# Binder design against a Sphingobium PhiE125 gp8 family phage protein

The target was a PhiE125 gp8 family phage protein from Sphingobium.

Target sequence: MVLVLVREEAGVLGASLDELKEYLRIGGSGEDGLLERLLRSATALCEQFVGQWLILGEARATVLADGGWQRLSARPVAAILGVEAVAPDGEAVALAADAYAIDIDAAGDRWVRGQPLDGRRVLKVRYQAGMAEDADGLPEPIRQGIVRLAAEHFSARESEVATPPAVVGALWRPWRRMRLT

Starting minibinder: HDPESVPVFVIPRNADPGELRELLREAERQIREFLRSNPGRDKPLNEELFDVVIRDIAEIIEERQRQ

All structures and binding outcomes here were computed predictions, and none was measured in an experiment.

## 1. V10L + L49K

With V10L + L49K, binding was expected to decrease relative to the starting design. Binder V10, on the strand, had only grazed target R7, while L49, on the second helix, had packed against target L3 and L64. The candidate could not be placed on the target with confidence. A charged lysine plausibly suited that hydrophobic patch poorly, although the two swaps were not separated.

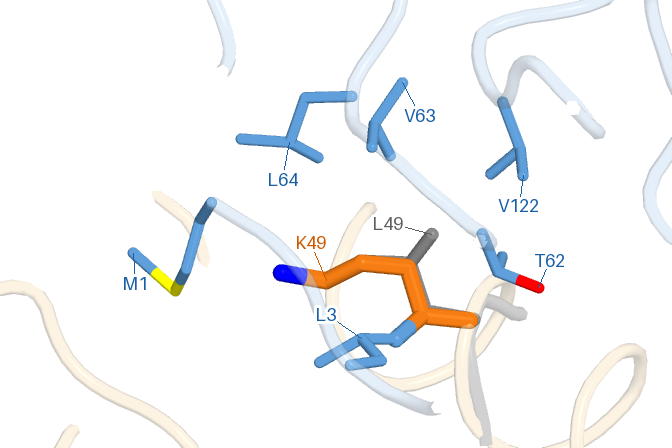
L49K near target L3, T62, L64 and V122, with the old side chain in gray, the new one in orange and target residues in blue. The close-ups each come from a single predicted structure, whose polar contacts are dashed; only those that persist from model to model count as bonds in the text.

## 2. S5E

The predicted affinity for S5E showed no real departure from the starting design. Neither serine nor glutamate at this binder loop position made a lasting contact with the target, which probably explained the indifference to added charge. Binder L49 picked up packing against target T62, but the swap was not kept.

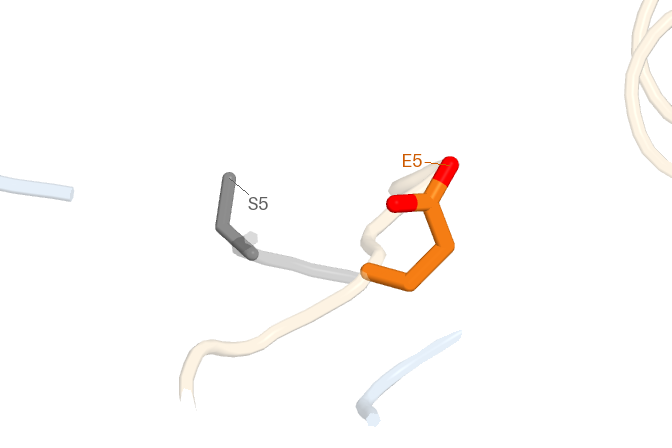
S5E, with the old binder laid onto the new pose and no target residue close enough to draw.

## 3. I57R

The I57R swap was predicted to compromise affinity for the target. Binder I57, on the second helix, had lightly touched target V6, and the arginine version had no reliable pose. Even this marginal contact may have been a poor place for a long, charged side chain.

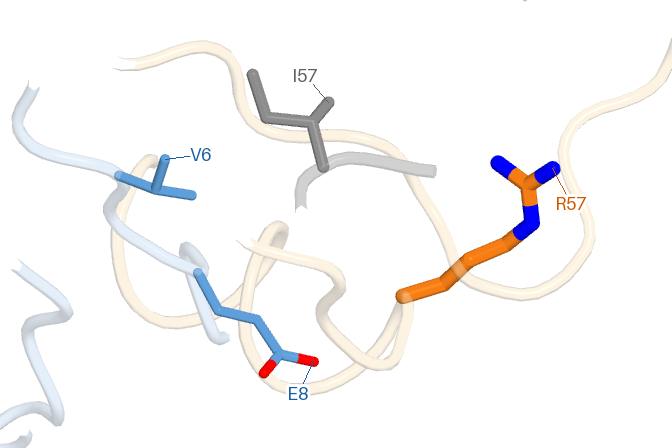
I57R near target V6 and E8, with the candidate laid onto the earlier design's pose.

## 4. V52H

The modelled complex bearing V52H was about as tight as the starting one. On the binder's second helix, V52 had packed against target T62, V86 and V122. Histidine kept V86 and V122, traded T62 for P88 and hydrogen-bonded to the backbone of target A87. The gains and losses seemed to cancel, and valine stayed.

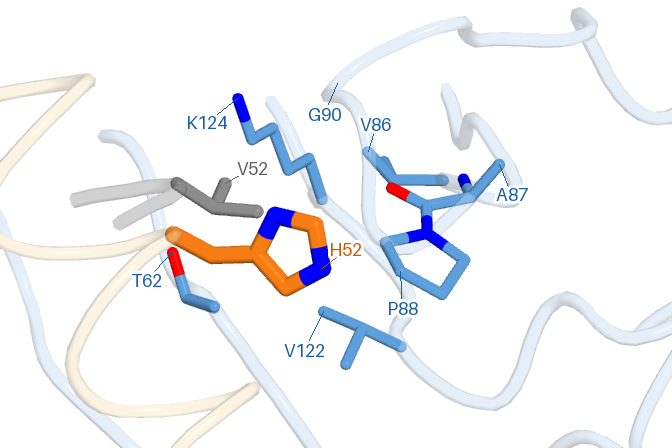
V52H among target T62, V86, A87, P88 and V122.

## 5. P7T

Modelling suggested that P7T had little effect on recognition of the target. Binder P7, just before the strand, had made a backbone hydrogen bond with target L5. Threonine, which has the backbone NH that proline lacks, kept it and also paired with target L3. Elsewhere, binder E4 formed a salt bridge with target R71, binder R13 bonded to the backbone of target E9, and binder L49 met target T62. These additions brought no clear benefit, and the swap was set aside.

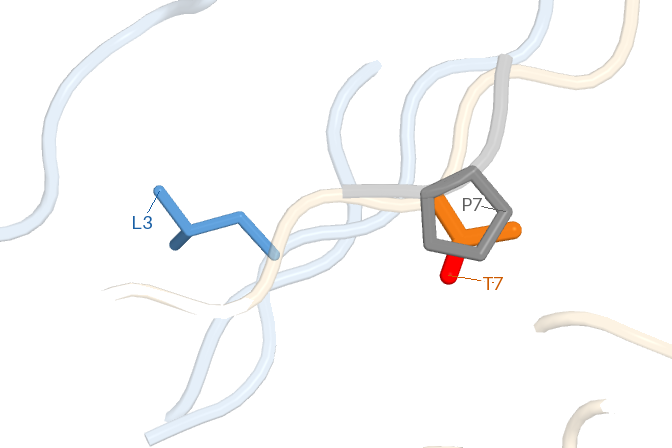
P7T beside target L3.

## 6. V10I + L49V

In predicted binding, the V10I + L49V candidate was essentially unchanged. Isoleucine at binder position 10 packed against target R7, which valine had only brushed. The shorter valine at 49 gave up target L3 and L64 for T62. Position 49 apparently tolerated a smaller hydrophobic residue, at least in this pairing, but neither swap was kept.

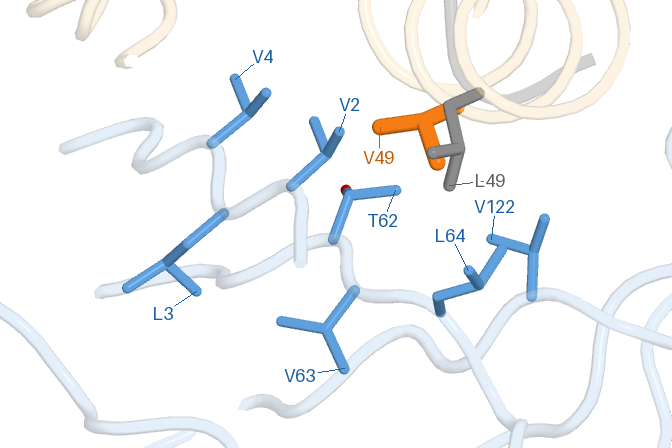
L49V near target L3, T62, L64 and V122.

## 7. F9V + R41L + R64P

With F9V + R41L + R64P, binding was expected to fall below that of the starting design. Binder F9 had packed on target V4 and paired its backbone with target L5 and R7. Binder R41, in a loop, had no stable contact, and R64 had formed a salt bridge with target E8. No trustworthy pose emerged. Proline removed the charge needed for that bridge and could have disturbed the second helix, but no swap could be blamed individually.

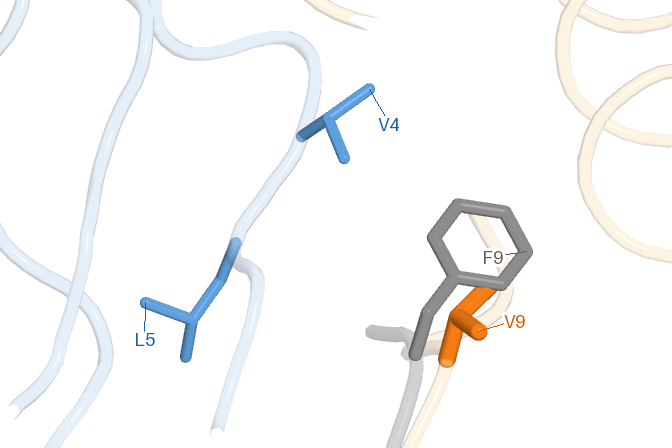
F9V near target V4 and L5, with the candidate laid onto the earlier design's pose.

## 8. V10A + P44E + I60L

The predicted affinity for V10A + P44E + I60L was an improvement over the starting design. Alanine at binder position 10 packed on the target's A10, where valine had skimmed target R7. On the second helix, L60 lay against target E8, whereas I60 had lain against target R60. Position 44 made no steady contact before or after. A closer strand fit or a better helix might have contributed, but the effects could not be separated. All three swaps were carried forward in the best design so far.

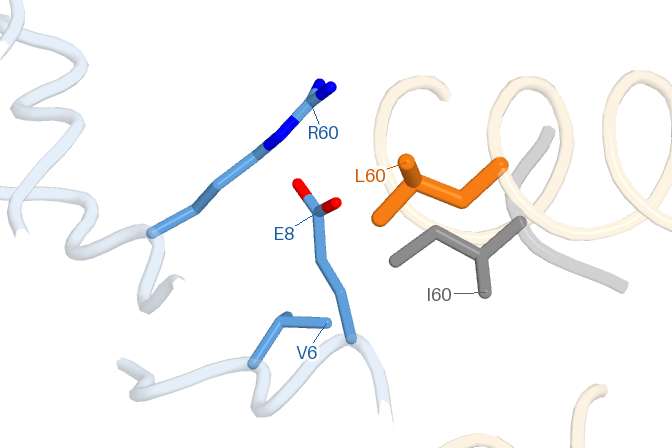
I60L near target V6, E8 and R60.

## 9. E48M

The E48M swap was predicted to weaken affinity relative to the best design so far. Binder E48, on the second helix, had packed on target P88 and formed a salt bridge with target R121. With methionine, the binder's placement became uncertain. Methionine offered similar length without the charge, suggesting that the salt bridge mattered.

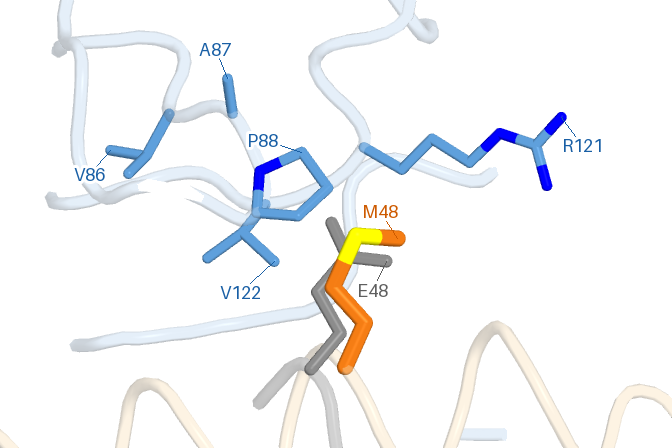
E48M near target P88, R121 and V122.

## 10. D56Y

The complex bearing D56Y was predicted to be looser than that of the best design so far. Binder D56, also on the second helix, had formed salt bridges with target R60 and K124 and packed against the lysine. The tyrosine candidate yielded no dependable pose. A bulky, neutral ring was probably a poor substitute for a small acid beside these basic residues.

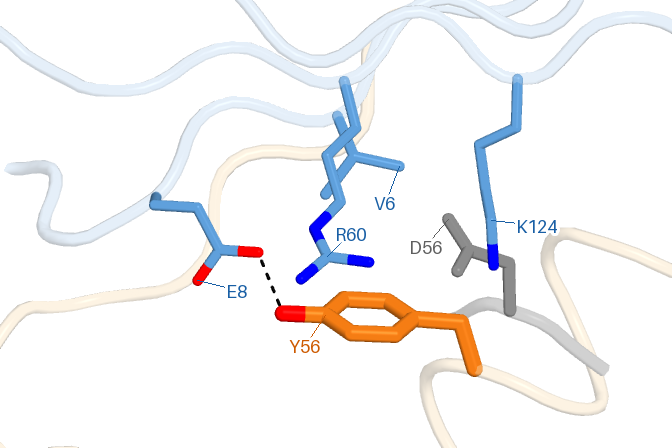
D56Y near target R60 and K124.

## 11. V53A + E63R

Modelling suggested that V53A + E63R enhanced recognition of the target. On the binder's second helix, alanine at 53 kept valine's contact with target T62 but lost V4, while neighbouring binder V52 gained packing on target T62 and K124. Binder E63 had hardly reached target R60, and arginine put a like charge near it, which would not explain a gain. The smaller residue at 53 may have let the helix settle closer, though it was not tested alone. Both swaps joined the best design so far.

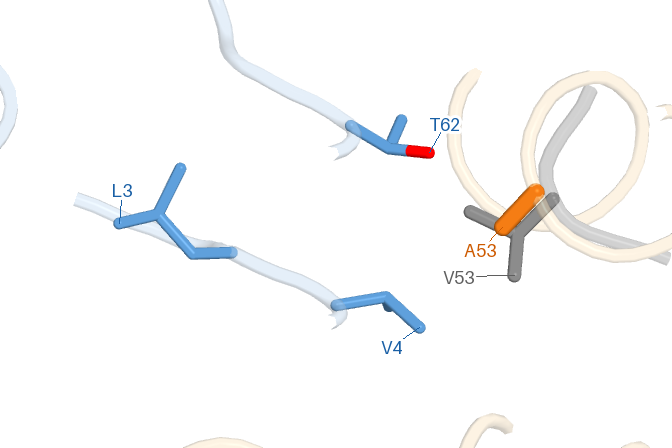
V53A near target L3, V4 and T62.

## 12. F9Y + N38I + A53S

In predicted binding, the F9Y + N38I + A53S candidate was impaired relative to the best design so far. Binder Y9 retained phenylalanine's contacts with target V4, L5 and R7. In a binder loop, I38 packed on target M1, which asparagine had scarcely reached, while binder R41 lost its own M1 contact. Binder S53 packed on target V4 and hydrogen-bonded to T62, where alanine had simply packed.

Binder L49 also gained target L3, and binder R63 formed a salt bridge with target E8. These contacts did not account for the decline, although partly burying new hydroxyl groups might have carried a cost.

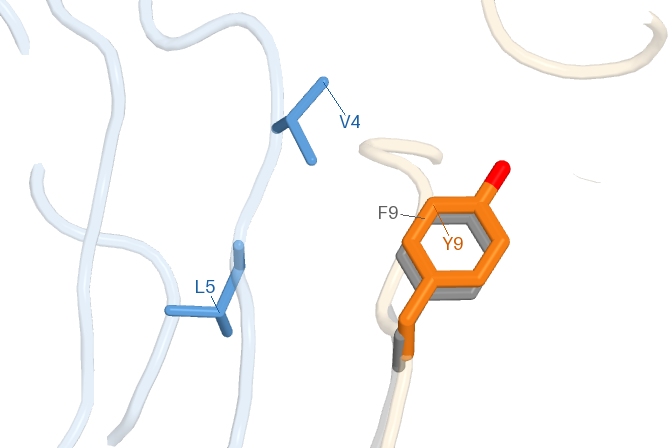
F9Y beside target V4 and L5.

## 13. E48R + L49I + R64T

With E48R + L49I + R64T, binding was expected to decrease relative to the best design so far. Binder R48 still packed on target P88 but lost V122 and the salt bridge to R121. Isoleucine at 49 moved from target V122 to L3. Threonine at 64 lost arginine's salt bridge with target E9 and its hydrogen bond to the E8 backbone.

Elsewhere, binder D42 and R63 formed salt bridges with target R121 and E8 respectively, and binder I11 paired with the target E9 backbone. Binder R41 and A53 lost their packing. The decline was consistent with E48M in pointing to a need for an acid at 48, but the other swaps could have contributed.

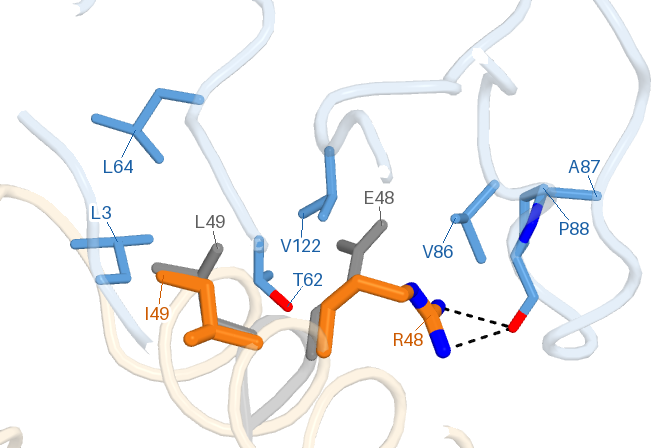
E48R + L49I near target L3, L64, P88 and V122.

## 14. F9V

The predicted affinity for F9V rose above that of the best design so far. Binder V9 kept the backbone hydrogen bonds to target L5 and R7 but gave up the ring's packing on V4, and binder V52 lost target T62. The contacts alone did not explain the gain, though valine's preference for strands may have helped. The swap was carried forward. It also suggested that R41L or R64P lay behind the decline in candidate 7, although the background there differed.

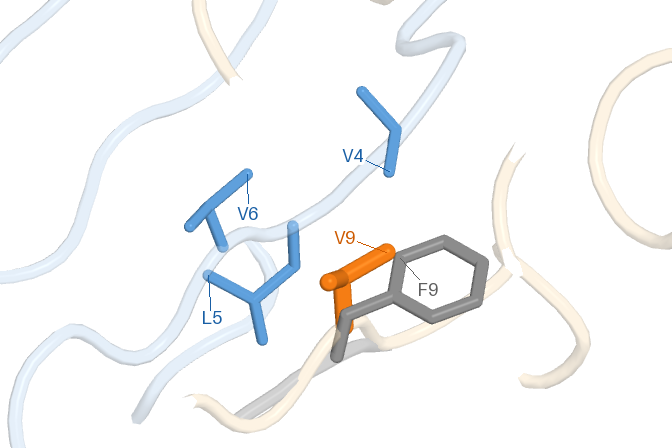
F9V beside target V4, L5 and V6.

## 15. A10I

The A10I swap was predicted to leave affinity about level with the best design so far. Binder A10 had only light contact with target R7 and A10, whereas isoleucine packed on target E9. Binder R13 gained a backbone hydrogen bond to target E9 and packing on G11. This rearrangement at the end of the strand offered no evident advantage, so alanine stayed.

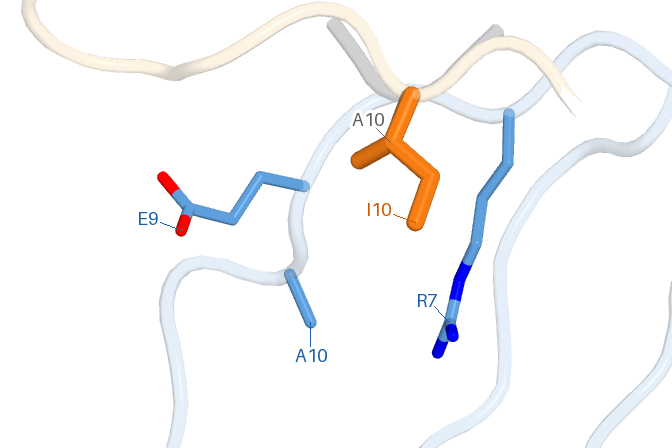
A10I near target R7, E9 and A10.

## 16. V52A

The complex bearing V52A was predicted to be tighter than that of the best design so far. Binder V52 had packed on target V86, V122 and K124, while alanine only skimmed T62, V86 and V122. Lost packing could not explain the gain, but alanine favors helices more than valine and may have stabilized the binder's second helix. Simple crowding was less convincing, since the larger histidine had been tolerated in the starting design. The swap was carried forward.

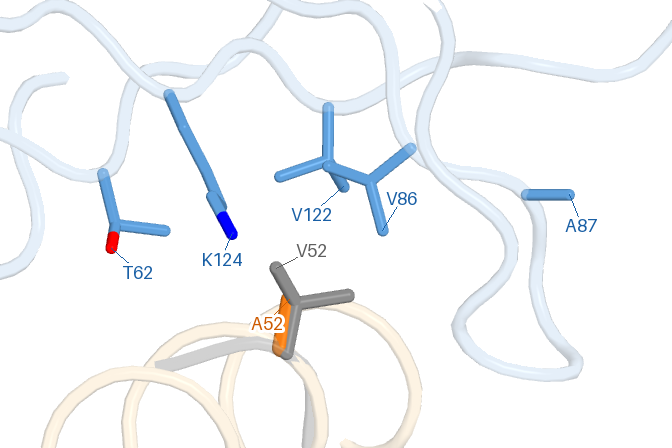
V52A near target T62, V86, V122 and K124.

## 17. A10I

Modelling suggested that A10I, now on the design carrying V52A, hindered recognition of the target. Isoleucine again replaced light contacts to target R7 and A10 with packing on E9. Binder I11 gained packing on target E8 and switched its backbone pairing from target A10 to E9, and binder R13 also bonded to E9. Binder R64 lost its hydrogen bond to the target E8 backbone. Those lost bonds may have explained why a previously neutral swap was costly here, and alanine was retained.

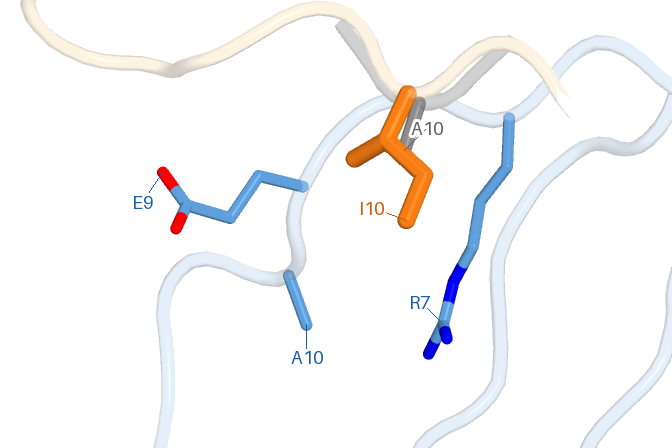
A10I beside target R7, E9 and A10.

## The resulting design

The best design overall was candidate 16, which carried F9V + V10A + P44E + V52A + V53A + I60L + E63R. It was predicted to bind far better than the start, with a confidently modelled interface.

Final sequence: HDPESVPVVAIPRNADPGELRELLREAERQIREFLRSNPGRDKELNEELFDAAIRDIAELIERRQRQ

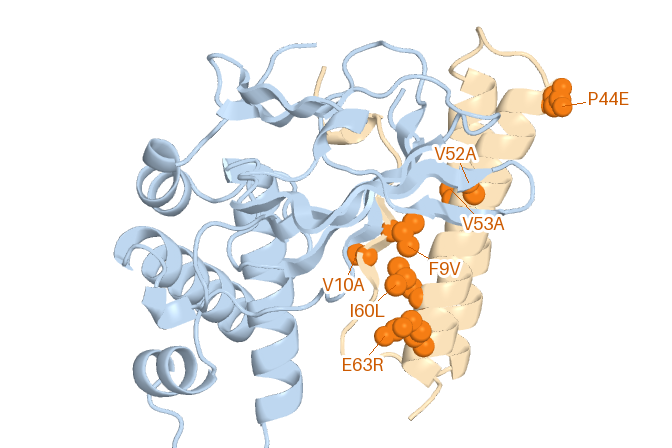
The final complex, with the target in pale blue, the binder in pale orange and side chains that differ from the start as orange spheres.

## What the predictions favored

The predictions favored a binder strand paired along the target's N-terminal segment, with the backbones of binder P7, V9 and I11 bonding to target L5, R7 and A10. Valine did better than phenylalanine at binder position 9, and isoleucine never improved on alanine at 10. Hydrophobic binder residues covered the neighbouring surface: I31, F34 and L35 around target L3, L45 and L49 on target L64, and I57 on target V6.

On the second helix, the predictions favored acids at binder 48, facing target R121, and at 56, facing target R60 and K124. Between them, alanine suited 52 and, on less direct evidence, 53. Binder L60 and R64 held target E8, and both candidates that replaced R64 fared worse, though always alongside other swaps.

The changes to avoid were removing either acid, placing arginine at 57 and, less certainly, placing lysine at 49. Extra contacts alone were a poor guide to predicted affinity, which often improved with smaller side chains suited to their strand or helix.